# Varying a nanobody against a MarR-type protein

The target is a MarR-type helix-turn-helix protein from Lactobacillales, a member of a family known for regulating bacterial transcription.

Target sequence: MIMTNLQQNQEQIMTSLTDLFNKIDAYYKPQMEAEFSNISLSEIETIEFIAKTPYPNVTKLAHHLYMTRGAASKIAKKLLKKNLVESYQIPQNKKEIYFRLTKEGQEINDRHESLHQKFSEKDQVIFDELTDESVSNILKFLNKYNNHLDSAIRNNIEK

Starting nanobody (VHH): EVQLVESGGGLVQTGGSLRLSCTASGSTIKYADMGWYRQVPGTQYELVAGIISGGNTYYEDSVKGRFTISRDNAKNTLYLQMNSLKPEDTGMYYCAGVFEGEPIESWGQGTQVTVSS

In silico complex, binder last:
């Protein structure tokens, strides 16, 4: 009986998370795509990453997006072609290519941040009811699950 | 084409403060990714602090809470406020920046910071 209740709790939690992510995609993804009709969501995520990361290269991007270096390189190449990012080197290491946003890329990032701020404001009422204890328990679970998956994700990328 | 000139280095006692300045000419720092490096001769350059064109900042772990990077776009000047200095902070400090359309990061000539014990 205790094992049955624990299995039922696991199924309920995972079903609820899946449903939540599907609803997030159904509601927010079309608005993102309408705002950025010529730019894929992975390209926008890459722009955000470059805006927040010092000396961003393909290796760091691949790790951030949970993809292979080859896949990350293709995204960076598309952004270079669109003139939303540009590449540079440092004098001390000519083997490594780094990225920065162009003015156009920074404008895309600013619009992306503004849209996320609007989404955050709409959702604030959901978070206003949380106690400190509830927040702590939620974060504890999420951190444990993320750590549990870390080695499996690394194995898949490195293979 | 882009020139970076650092100032504000010097000798200071442990626990003291310095403010480094880096004035750019030939391009605006507003849209540049800027940073401060330090080096003790014979070692690798260490990125101490950075500020990306959108305003996000980065700090090396050993300086977090003690150093603050900022910029004044009107003066085209990057700053590094260094508080609670330690002997380990001793080194040559370089201003560096990646400017629009430049394929190579631009570097200044450096300013010496010496923290006596």
């Amino acid at each position: 009986m205790i094992m049955t209740n624990l299995q039922q709790n696991q199924e309920q939690i995972m079903t609820s998370l899946t449903d939540l992510f599907n609803k997030i995609d159904a509601y927010y993804k079309p608005q993102m795509e309408a705002e950025f009709s010529n730019i894929s969501l992975s390209e926008i995520e890459t722009i955000e990453f470059i805006a927040k990361t010092p000396y961003p290269n393909v290796t760091k991007l691949a790790h951030h997006l949970y993809m292979t270096r080859g896949a990350a390189s293709k995204i960076a190449k598309k952004l270079l072609k669109k003139n939303l990012v540009e590449s540079y080197q440092i004098p001390q290491n000519k083997k490594e290519i780094y990225f920065r946003l162009t003015k156009e890329g920074q404008e895309i990032n600013d619009r992306h941040e503004s849209l996320h701020q609007k989404f955050s404001e709409k959702d604030q009422v959901i978070f206003d009811e949380l106690t400190d204890e509830s927040v702590s328990n939620i974060l504890k679970f999420l951190n444990k699950y993320n750590n549990h998956l870390d080695s499996a994700i690394r194995n898949n990328i490195e293979k | 084409e882009v020139q970076l000139v650092e100032s504000g280095g010097g000798l200071v006692q442990t626990g003291g403060s310095l403010r480094l300045s880096c004035t750019a000419s030939g391009s605006t720092i507003k849209y540049a990714d800027m940073g401060w490096y330090r080096q003790v001769p014979g070692t690798q350059y260490e990125l101490v602090a950075g500020i990306i064109s959108g305003g996000n900042t980065y700090y090396e772990d050993s300086v977090k809470g003690r150093f603050t990077i900022s910029r004044d776009n009107a003066k085209n000047t990057l700053y590094l406020q260094m508080n609670s200095l330690k002997p380990e902070d001793t080194g040559m400090y370089y201003c560096a920046g990646v400017f629009e359309g430049e394929p190579i990061e631009s570097w200044g000539q450096g300013t010496q910071v010496t923290v006596s014990s």

The site spans a helix end and loop at target residues Ile50 to Tyr55, a strand and loop at Glu86 to Gln92, and a stretch from Arg100 to Gln106 that leads into another helix. Numbering is sequential along each chain and follows no antibody scheme. All structures and outcomes here are computed, not measured: each change is assessed by predicting the complex and scoring its interface.

Each variant is made from the template, meaning the best design so far, and compared with it. Changed residues always belong to the binder.

## p.Ile52Phe/p.Pro103Thr

Ile52 in CDR2 rests against target Ala51 and Lys52, while Pro103 in CDR3 shares a backbone hydrogen bond with target Gln89. With phenylalanine and threonine in their places, the variant scores far below the template.

It cannot be placed reliably on the target, so its contacts are unknown. A rigid ring may crowd the helix end, or losing proline may loosen CDR3.

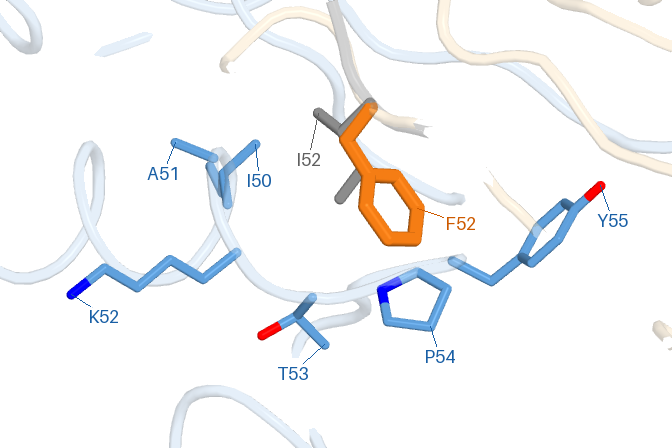
Binder p.Ile52Phe is overlaid on the template pose near target Ala51 to Pro54, with the old side chain gray, the new one orange and target residues blue. The close-ups each come from a single predicted structure, whose polar contacts are dashed; the description keeps to bonds found in a majority of the models.

## p.Tyr31Phe/p.Ile104Thr

Tyr31 in CDR1 lies against target Lys103 and makes a backbone hydrogen bond to target Arg100; Ile104 in CDR3 touches target Pro91. The first change removes a hydroxyl and the second introduces one. The result is a large predicted loss.

No dependable pose emerges. Polar threonine may be a poor partner for the proline ring, although the pair does not separate the two effects.

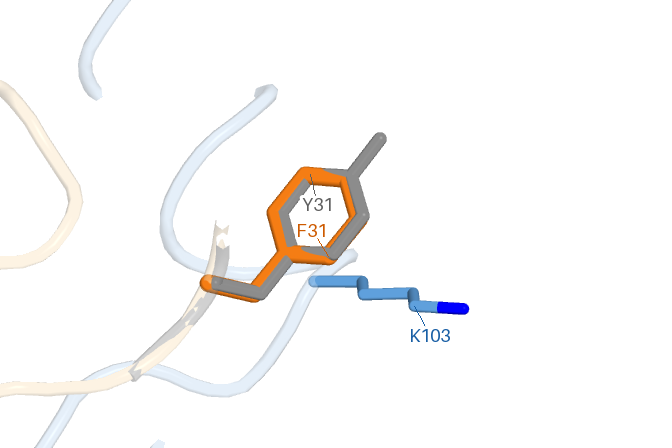
Binder p.Tyr31Phe is overlaid on the template pose beside target Lys103.

## p.Ile52Tyr/p.Phe99Asn

Tyrosine replaces Ile52 against target Ala51 and Lys52, and asparagine replaces CDR3 Phe99, which only grazes target Glu86. The calculation strongly disfavors this variant.

Its placement is uncertain. Position 52 may lack room for a ring, or Phe99 may support the shape of its own loop.

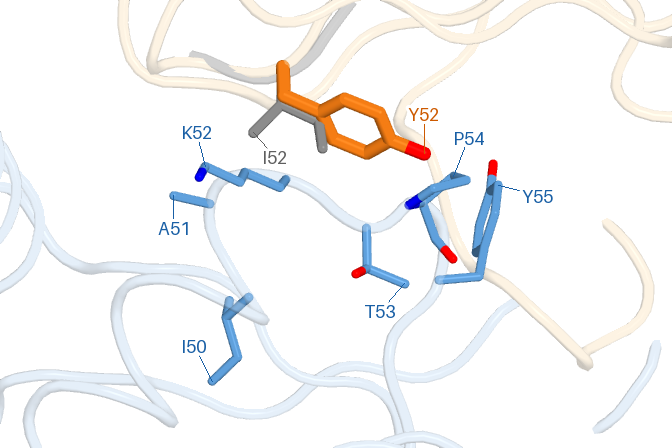
Binder p.Ile52Tyr is superimposed on the template pose near target Ile50 to Tyr55.

## p.Asn56Asp/p.Glu100Thr

Asn56 in CDR2 hydrogen-bonds to the backbone of target Ala51, and Glu100 in CDR3 contacts target Lys103. Aspartate adds a negative charge at the first position while threonine removes one at the second. The variant is predicted to bind worse.

The model gives no trustworthy contacts. Aspartate cannot donate a hydrogen bond to a backbone carbonyl, and threonine gives up a possible attraction to lysine; either could matter.

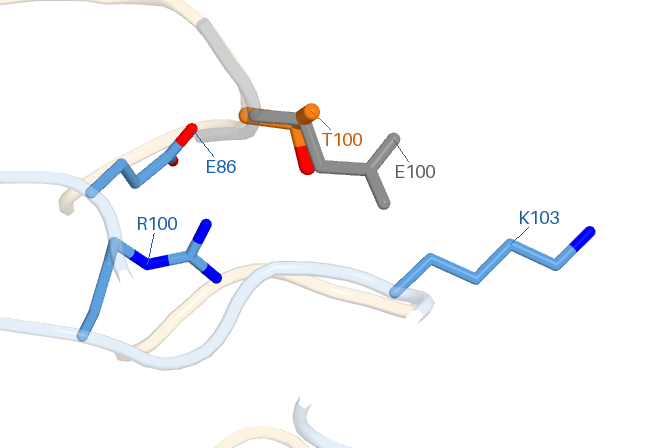
Binder p.Glu100Thr is shown with target Glu86, Arg100 and Lys103.

## p.Ile52Tyr/p.Glu105His

Tyrosine again replaces Ile52 beside target Ala51 and Lys52, now with histidine at 105. Glu105 in CDR3 hydrogen-bonds to target Tyr55, lies against that ring and Ile90, and pairs with the Gln89 backbone. The modelled interface deteriorates sharply.

No clear binding mode remains. Histidine may fail to reproduce glutamate's reach and bonding, but tyrosine at 52 is also suspect.

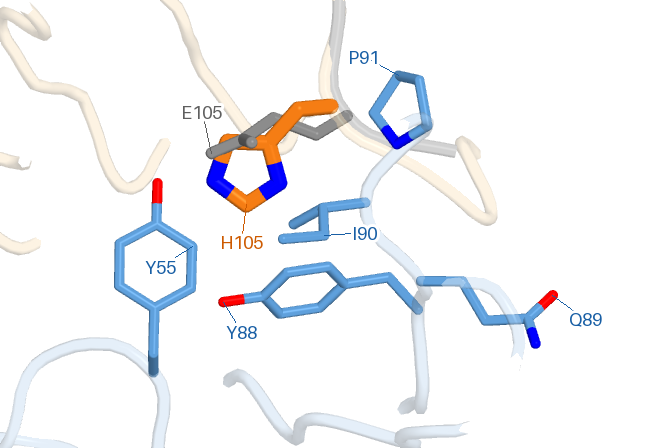
Binder p.Glu105His is overlaid on the template pose near target Tyr55, Gln89 and Ile90.

## p.Gly54Ser/p.Tyr58Asn

In CDR2, Gly54 brushes target Gln106 and Tyr58 leans on target Pro54. Changing them to serine and asparagine brings a large predicted loss.

The pose is unresolved. Aromatic rings stack well on proline, and asparagine probably cannot supply that surface. Serine might also restrict a turn that needs glycine.

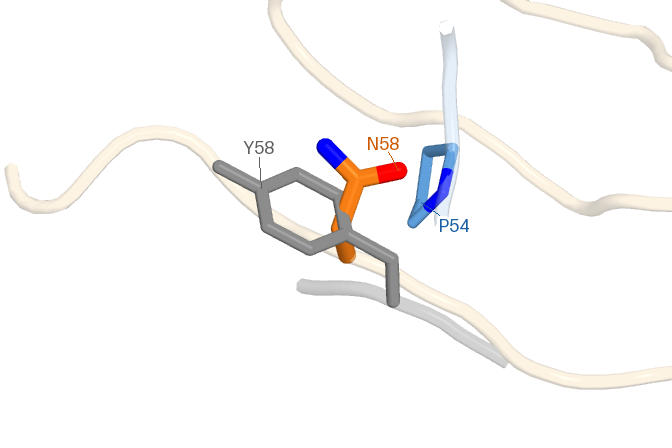
Binder p.Tyr58Asn appears beside target Pro54.

## p.Gly54Asn/p.Ile104Thr

Gly54, at the edge of target Gln106, becomes asparagine, and Ile104, against target Pro91, becomes threonine. This variant is predicted to bind far worse.

It too lacks a credible pose. A strained turn or a weaker hydrophobic contact is plausible, but neither change is tested alone.

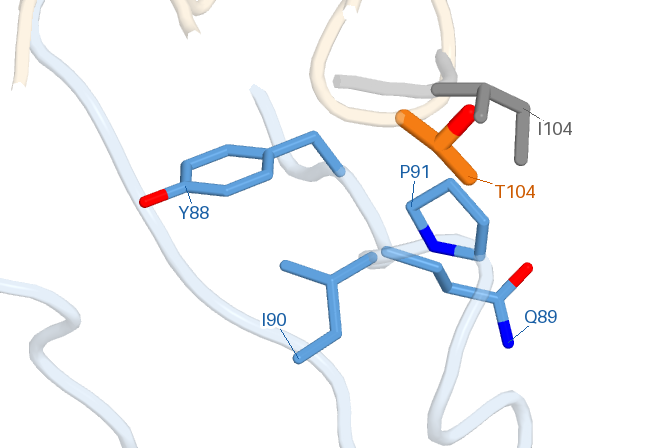
Binder p.Ile104Thr is laid onto the template pose along target Tyr88 to Pro91.

## p.Tyr31Phe/p.Ile52Met

Phenylalanine replaces Tyr31, which contacts target Arg100 and Lys103, and methionine replaces Ile52, which contacts target Ala51 and Lys52. The variant scores above the template, and both changes are carried forward.

Phe31 keeps both contacts, while Met52 now lies against target Thr53 and Pro54. A flexible, unbranched chain may follow this loop better than isoleucine or a ring, though the credit cannot be divided. The tolerance of Phe31 here also points to threonine as the likelier problem in p.Tyr31Phe/p.Ile104Thr.

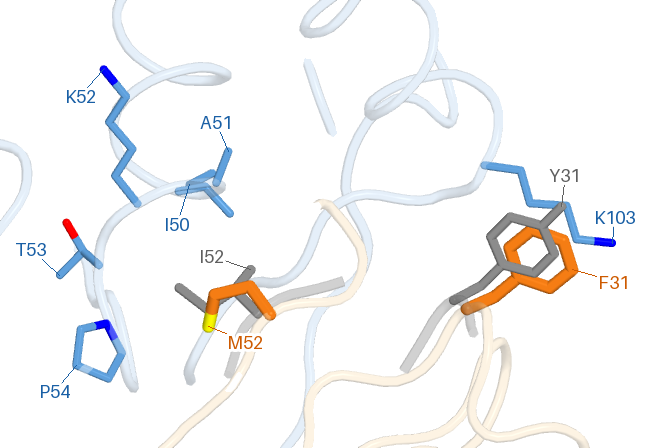
Binder p.Tyr31Phe/p.Ile52Met is shown with target Ile50 to Pro54 and Lys103.

## p.Asn56Tyr/p.Ile104Val

In the new template, Asn56 bonds to the target Ala51 backbone and touches Lys52; Ile104 still meets target Pro91. The first grows to tyrosine and the second shrinks to valine. The modelled interface improves, and this variant becomes the template.

Tyr56 lies against target Lys52 and Glu113, trading the Ala51 hydrogen bond for one to Glu113. Val104 retains the Pro91 contact. The tyrosine's broader surface and longer reach may explain the gain, with valine preserving a nonpolar partner for proline.

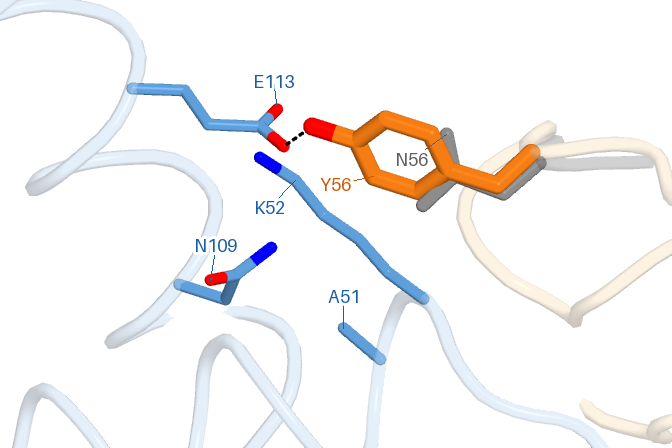
Binder p.Asn56Tyr appears among target Ala51, Lys52, Asn109 and Glu113.

## p.Phe99Tyr/p.Pro103Phe

Phe99, in marginal contact with target Glu86 and Arg100, gains a hydroxyl. Pro103, paired with the target Gln89 backbone, becomes phenylalanine. Together they score far below the template.

The complex is too uncertain to yield contacts. Proline may hold CDR3 ready for backbone pairing, a restraint that neither phenylalanine nor the earlier threonine provides.

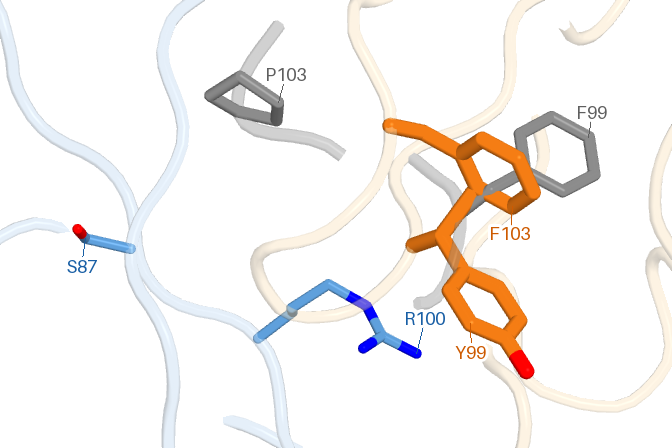
Binder p.Phe99Tyr/p.Pro103Phe is overlaid on the template pose near target Ser87 and Arg100.

## p.Phe99Glu/p.Gly101Lys

Glutamate replaces Phe99 at the fringe of target Glu86 and Arg100. Lysine replaces Gly101, whose backbone hydrogen-bonds to target Glu86. The pair is heavily disfavored by the calculation.

Although both new charges have potential partners nearby, no convincing pose forms. The loop may depend on glycine's backbone freedom or on the hydrophobic bulk of phenylalanine.

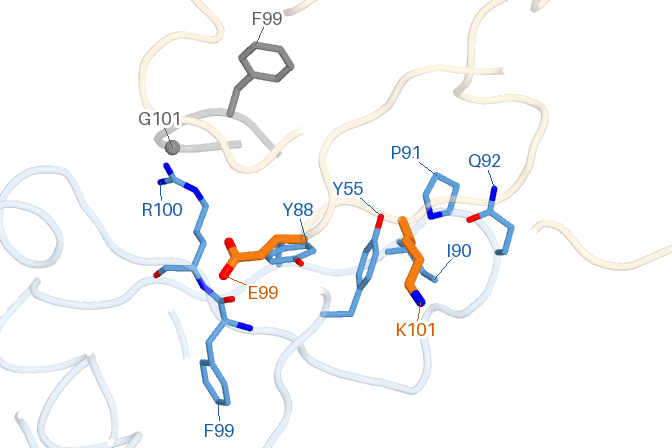
Binder p.Phe99Glu/p.Gly101Lys is superimposed on the template pose with target Tyr88, Ile90 and Arg100.

## p.Tyr58Pro/p.Pro103Phe

Tyr58, which covers target Pro54, becomes proline, and Pro103, the backbone partner of target Gln89, becomes phenylalanine. A large predicted loss follows.

The binder's position is again undetermined. Proline at 58 removes the aromatic face and may distort the backbone, adding to any cost of loosening CDR3.

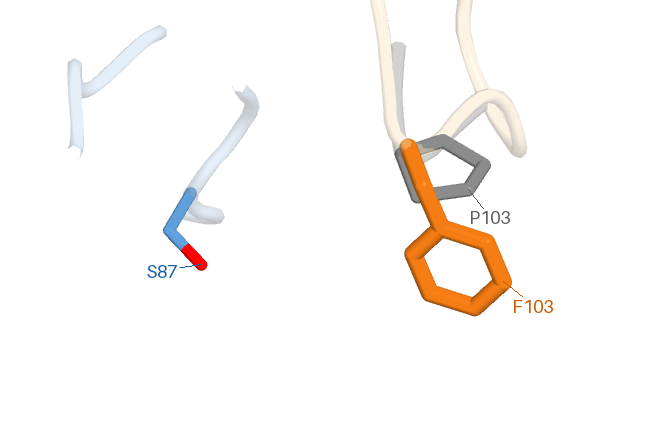
Binder p.Pro103Phe is laid onto the template pose beside target Ser87.

## p.Asp33Asn/p.Glu102Val

Two peripheral acids become neutral: Asp33 in CDR1, which skims target Arg100, and Glu102 in CDR3, which skims target Glu86 and Tyr88. The calculation favors the variant, and both changes join the template.

Asn33 and Val102 only lightly touch target Arg100 and Tyr88, respectively. Elsewhere, binder Tyr45 loses its contact with target Gln92, binder Leu47 loses target Tyr55, and binder Glu100 approaches the similarly charged target Glu86. These contacts do not explain the gain. Less negative charge near Glu86 overall is one possibility.

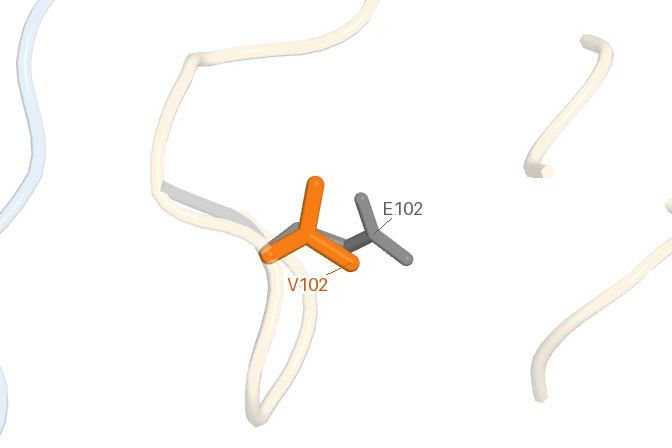
Binder p.Glu102Val is shown with no target residue close enough to draw.

## p.Val98Leu/p.Glu105Phe

Val98 in CDR3 sits against target Tyr88 and Arg100, while Glu105 engages target Tyr55, Gln89 and Ile90. With the larger leucine and phenylalanine, the modelled interface deteriorates severely.

No reliable arrangement is found. Phenylalanine cannot keep the side-chain hydrogen bond to Tyr55, and leucine may overfill the space that valine occupies.

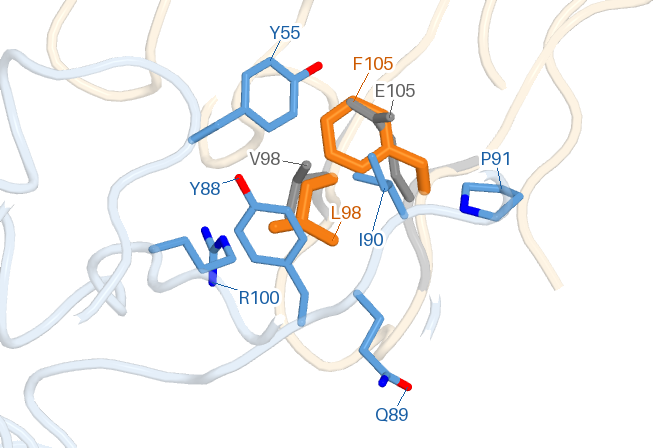
Binder p.Val98Leu/p.Glu105Phe is overlaid on the template pose near target Tyr55, Tyr88, Ile90 and Arg100.

## p.Tyr56Asn/p.Val104Thr

Tyr56, which in this template rests on target Lys52 without the Glu113 bond, reverts to asparagine. Val104, against target Pro91, becomes threonine. The variant scores below the template.

Asn56 scarcely reaches target Ala51 and Lys52, whereas Thr104 still contacts Pro91. Lost aromatic packing is a likely cause. Threonine's polarity may contribute too, since every variant carrying it at 104 is disfavored.

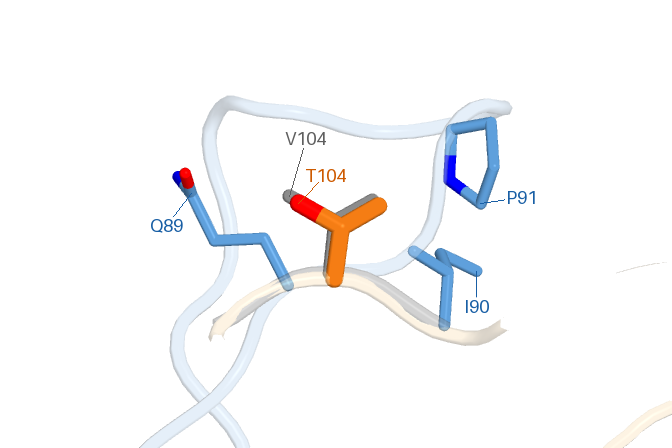
Binder p.Val104Thr appears beside target Gln89, Ile90 and Pro91.

## p.Ser53Thr/p.Val102Ile

Ser53 in CDR2 hydrogen-bonds to target Gln106, and Val102 grazes target Tyr88. Each gains one carbon. The variant scores about level with the template, which is retained.

Thr53 touches Gln106 without the hydrogen bond, Ile102 remains peripheral, and binder Glu100 gains a bond to the target Lys103 backbone. These small differences may cancel.

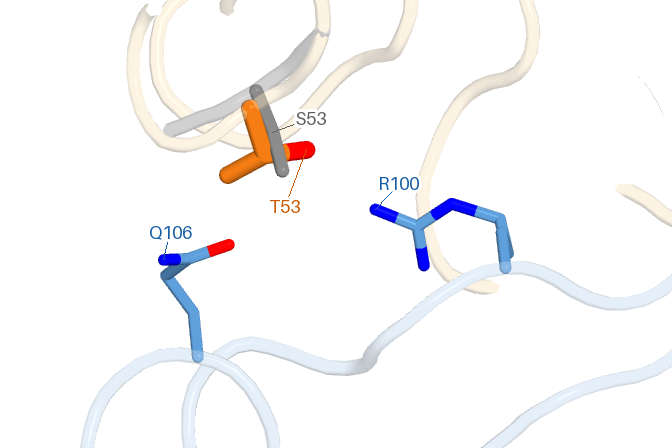
Binder p.Ser53Thr is shown with target Arg100 and Gln106.

## p.Tyr31Phe/p.Asp33Asn/p.Ile52Met/p.Asn56Tyr/p.Glu102Val/p.Ile104Val

The best design carries these six changes. It is predicted to bind far better than the starting nanobody, although its interface is modelled with only moderate confidence.

Final sequence: EVQLVESGGGLVQTGGSLRLSCTASGSTIKFANMGWYRQVPGTQYELVAGIMSGGYTYYEDSVKGRFTISRDNAKNTLYLQMNSLKPEDTGMYYCAGVFEGVPVESWGQGTQVTVSS

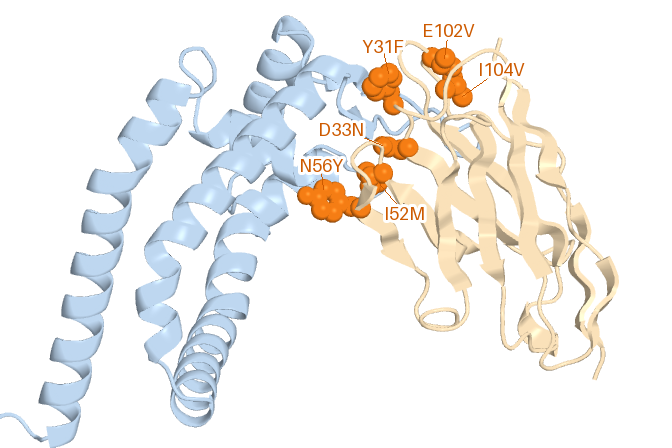
The whole final complex shows the target in pale blue and the binder in pale orange, with side chains that differ from the start as orange spheres.

## What this target wants from a binder

The predictions favor a CDR3 that pairs with the target Gln89 backbone through Pro103 and Glu105, and bonds to target Glu86 through Gly101. Binder Glu105 and framework Tyr37 both hydrogen-bond to target Tyr55. Nonpolar side chains surround these bonds: Val98 against target Tyr88 and Arg100, Val104 against target Pro91, and framework Trp107 against target Pro91 and Gln92.

In CDR2, they favor flexible methionine at 52, finally resting on target Ala51 and Pro54, and aromatic rings at 56 and 58 against target Lys52 and Pro54. In CDR1, a ring at 31 covers target Lys103 without needing a hydroxyl. Neutral residues at binder positions 33 and 102 are favored as a pair, and slightly larger ones at 53 and 102 are tolerated.

The calculations argue against rings at binder position 52, threonine at 104, and replacing Gly54, Tyr58, Phe99, Pro103 or Glu105. Each warning rests on repeated predicted losses, but always in paired changes, so the contribution of any single position remains an inference.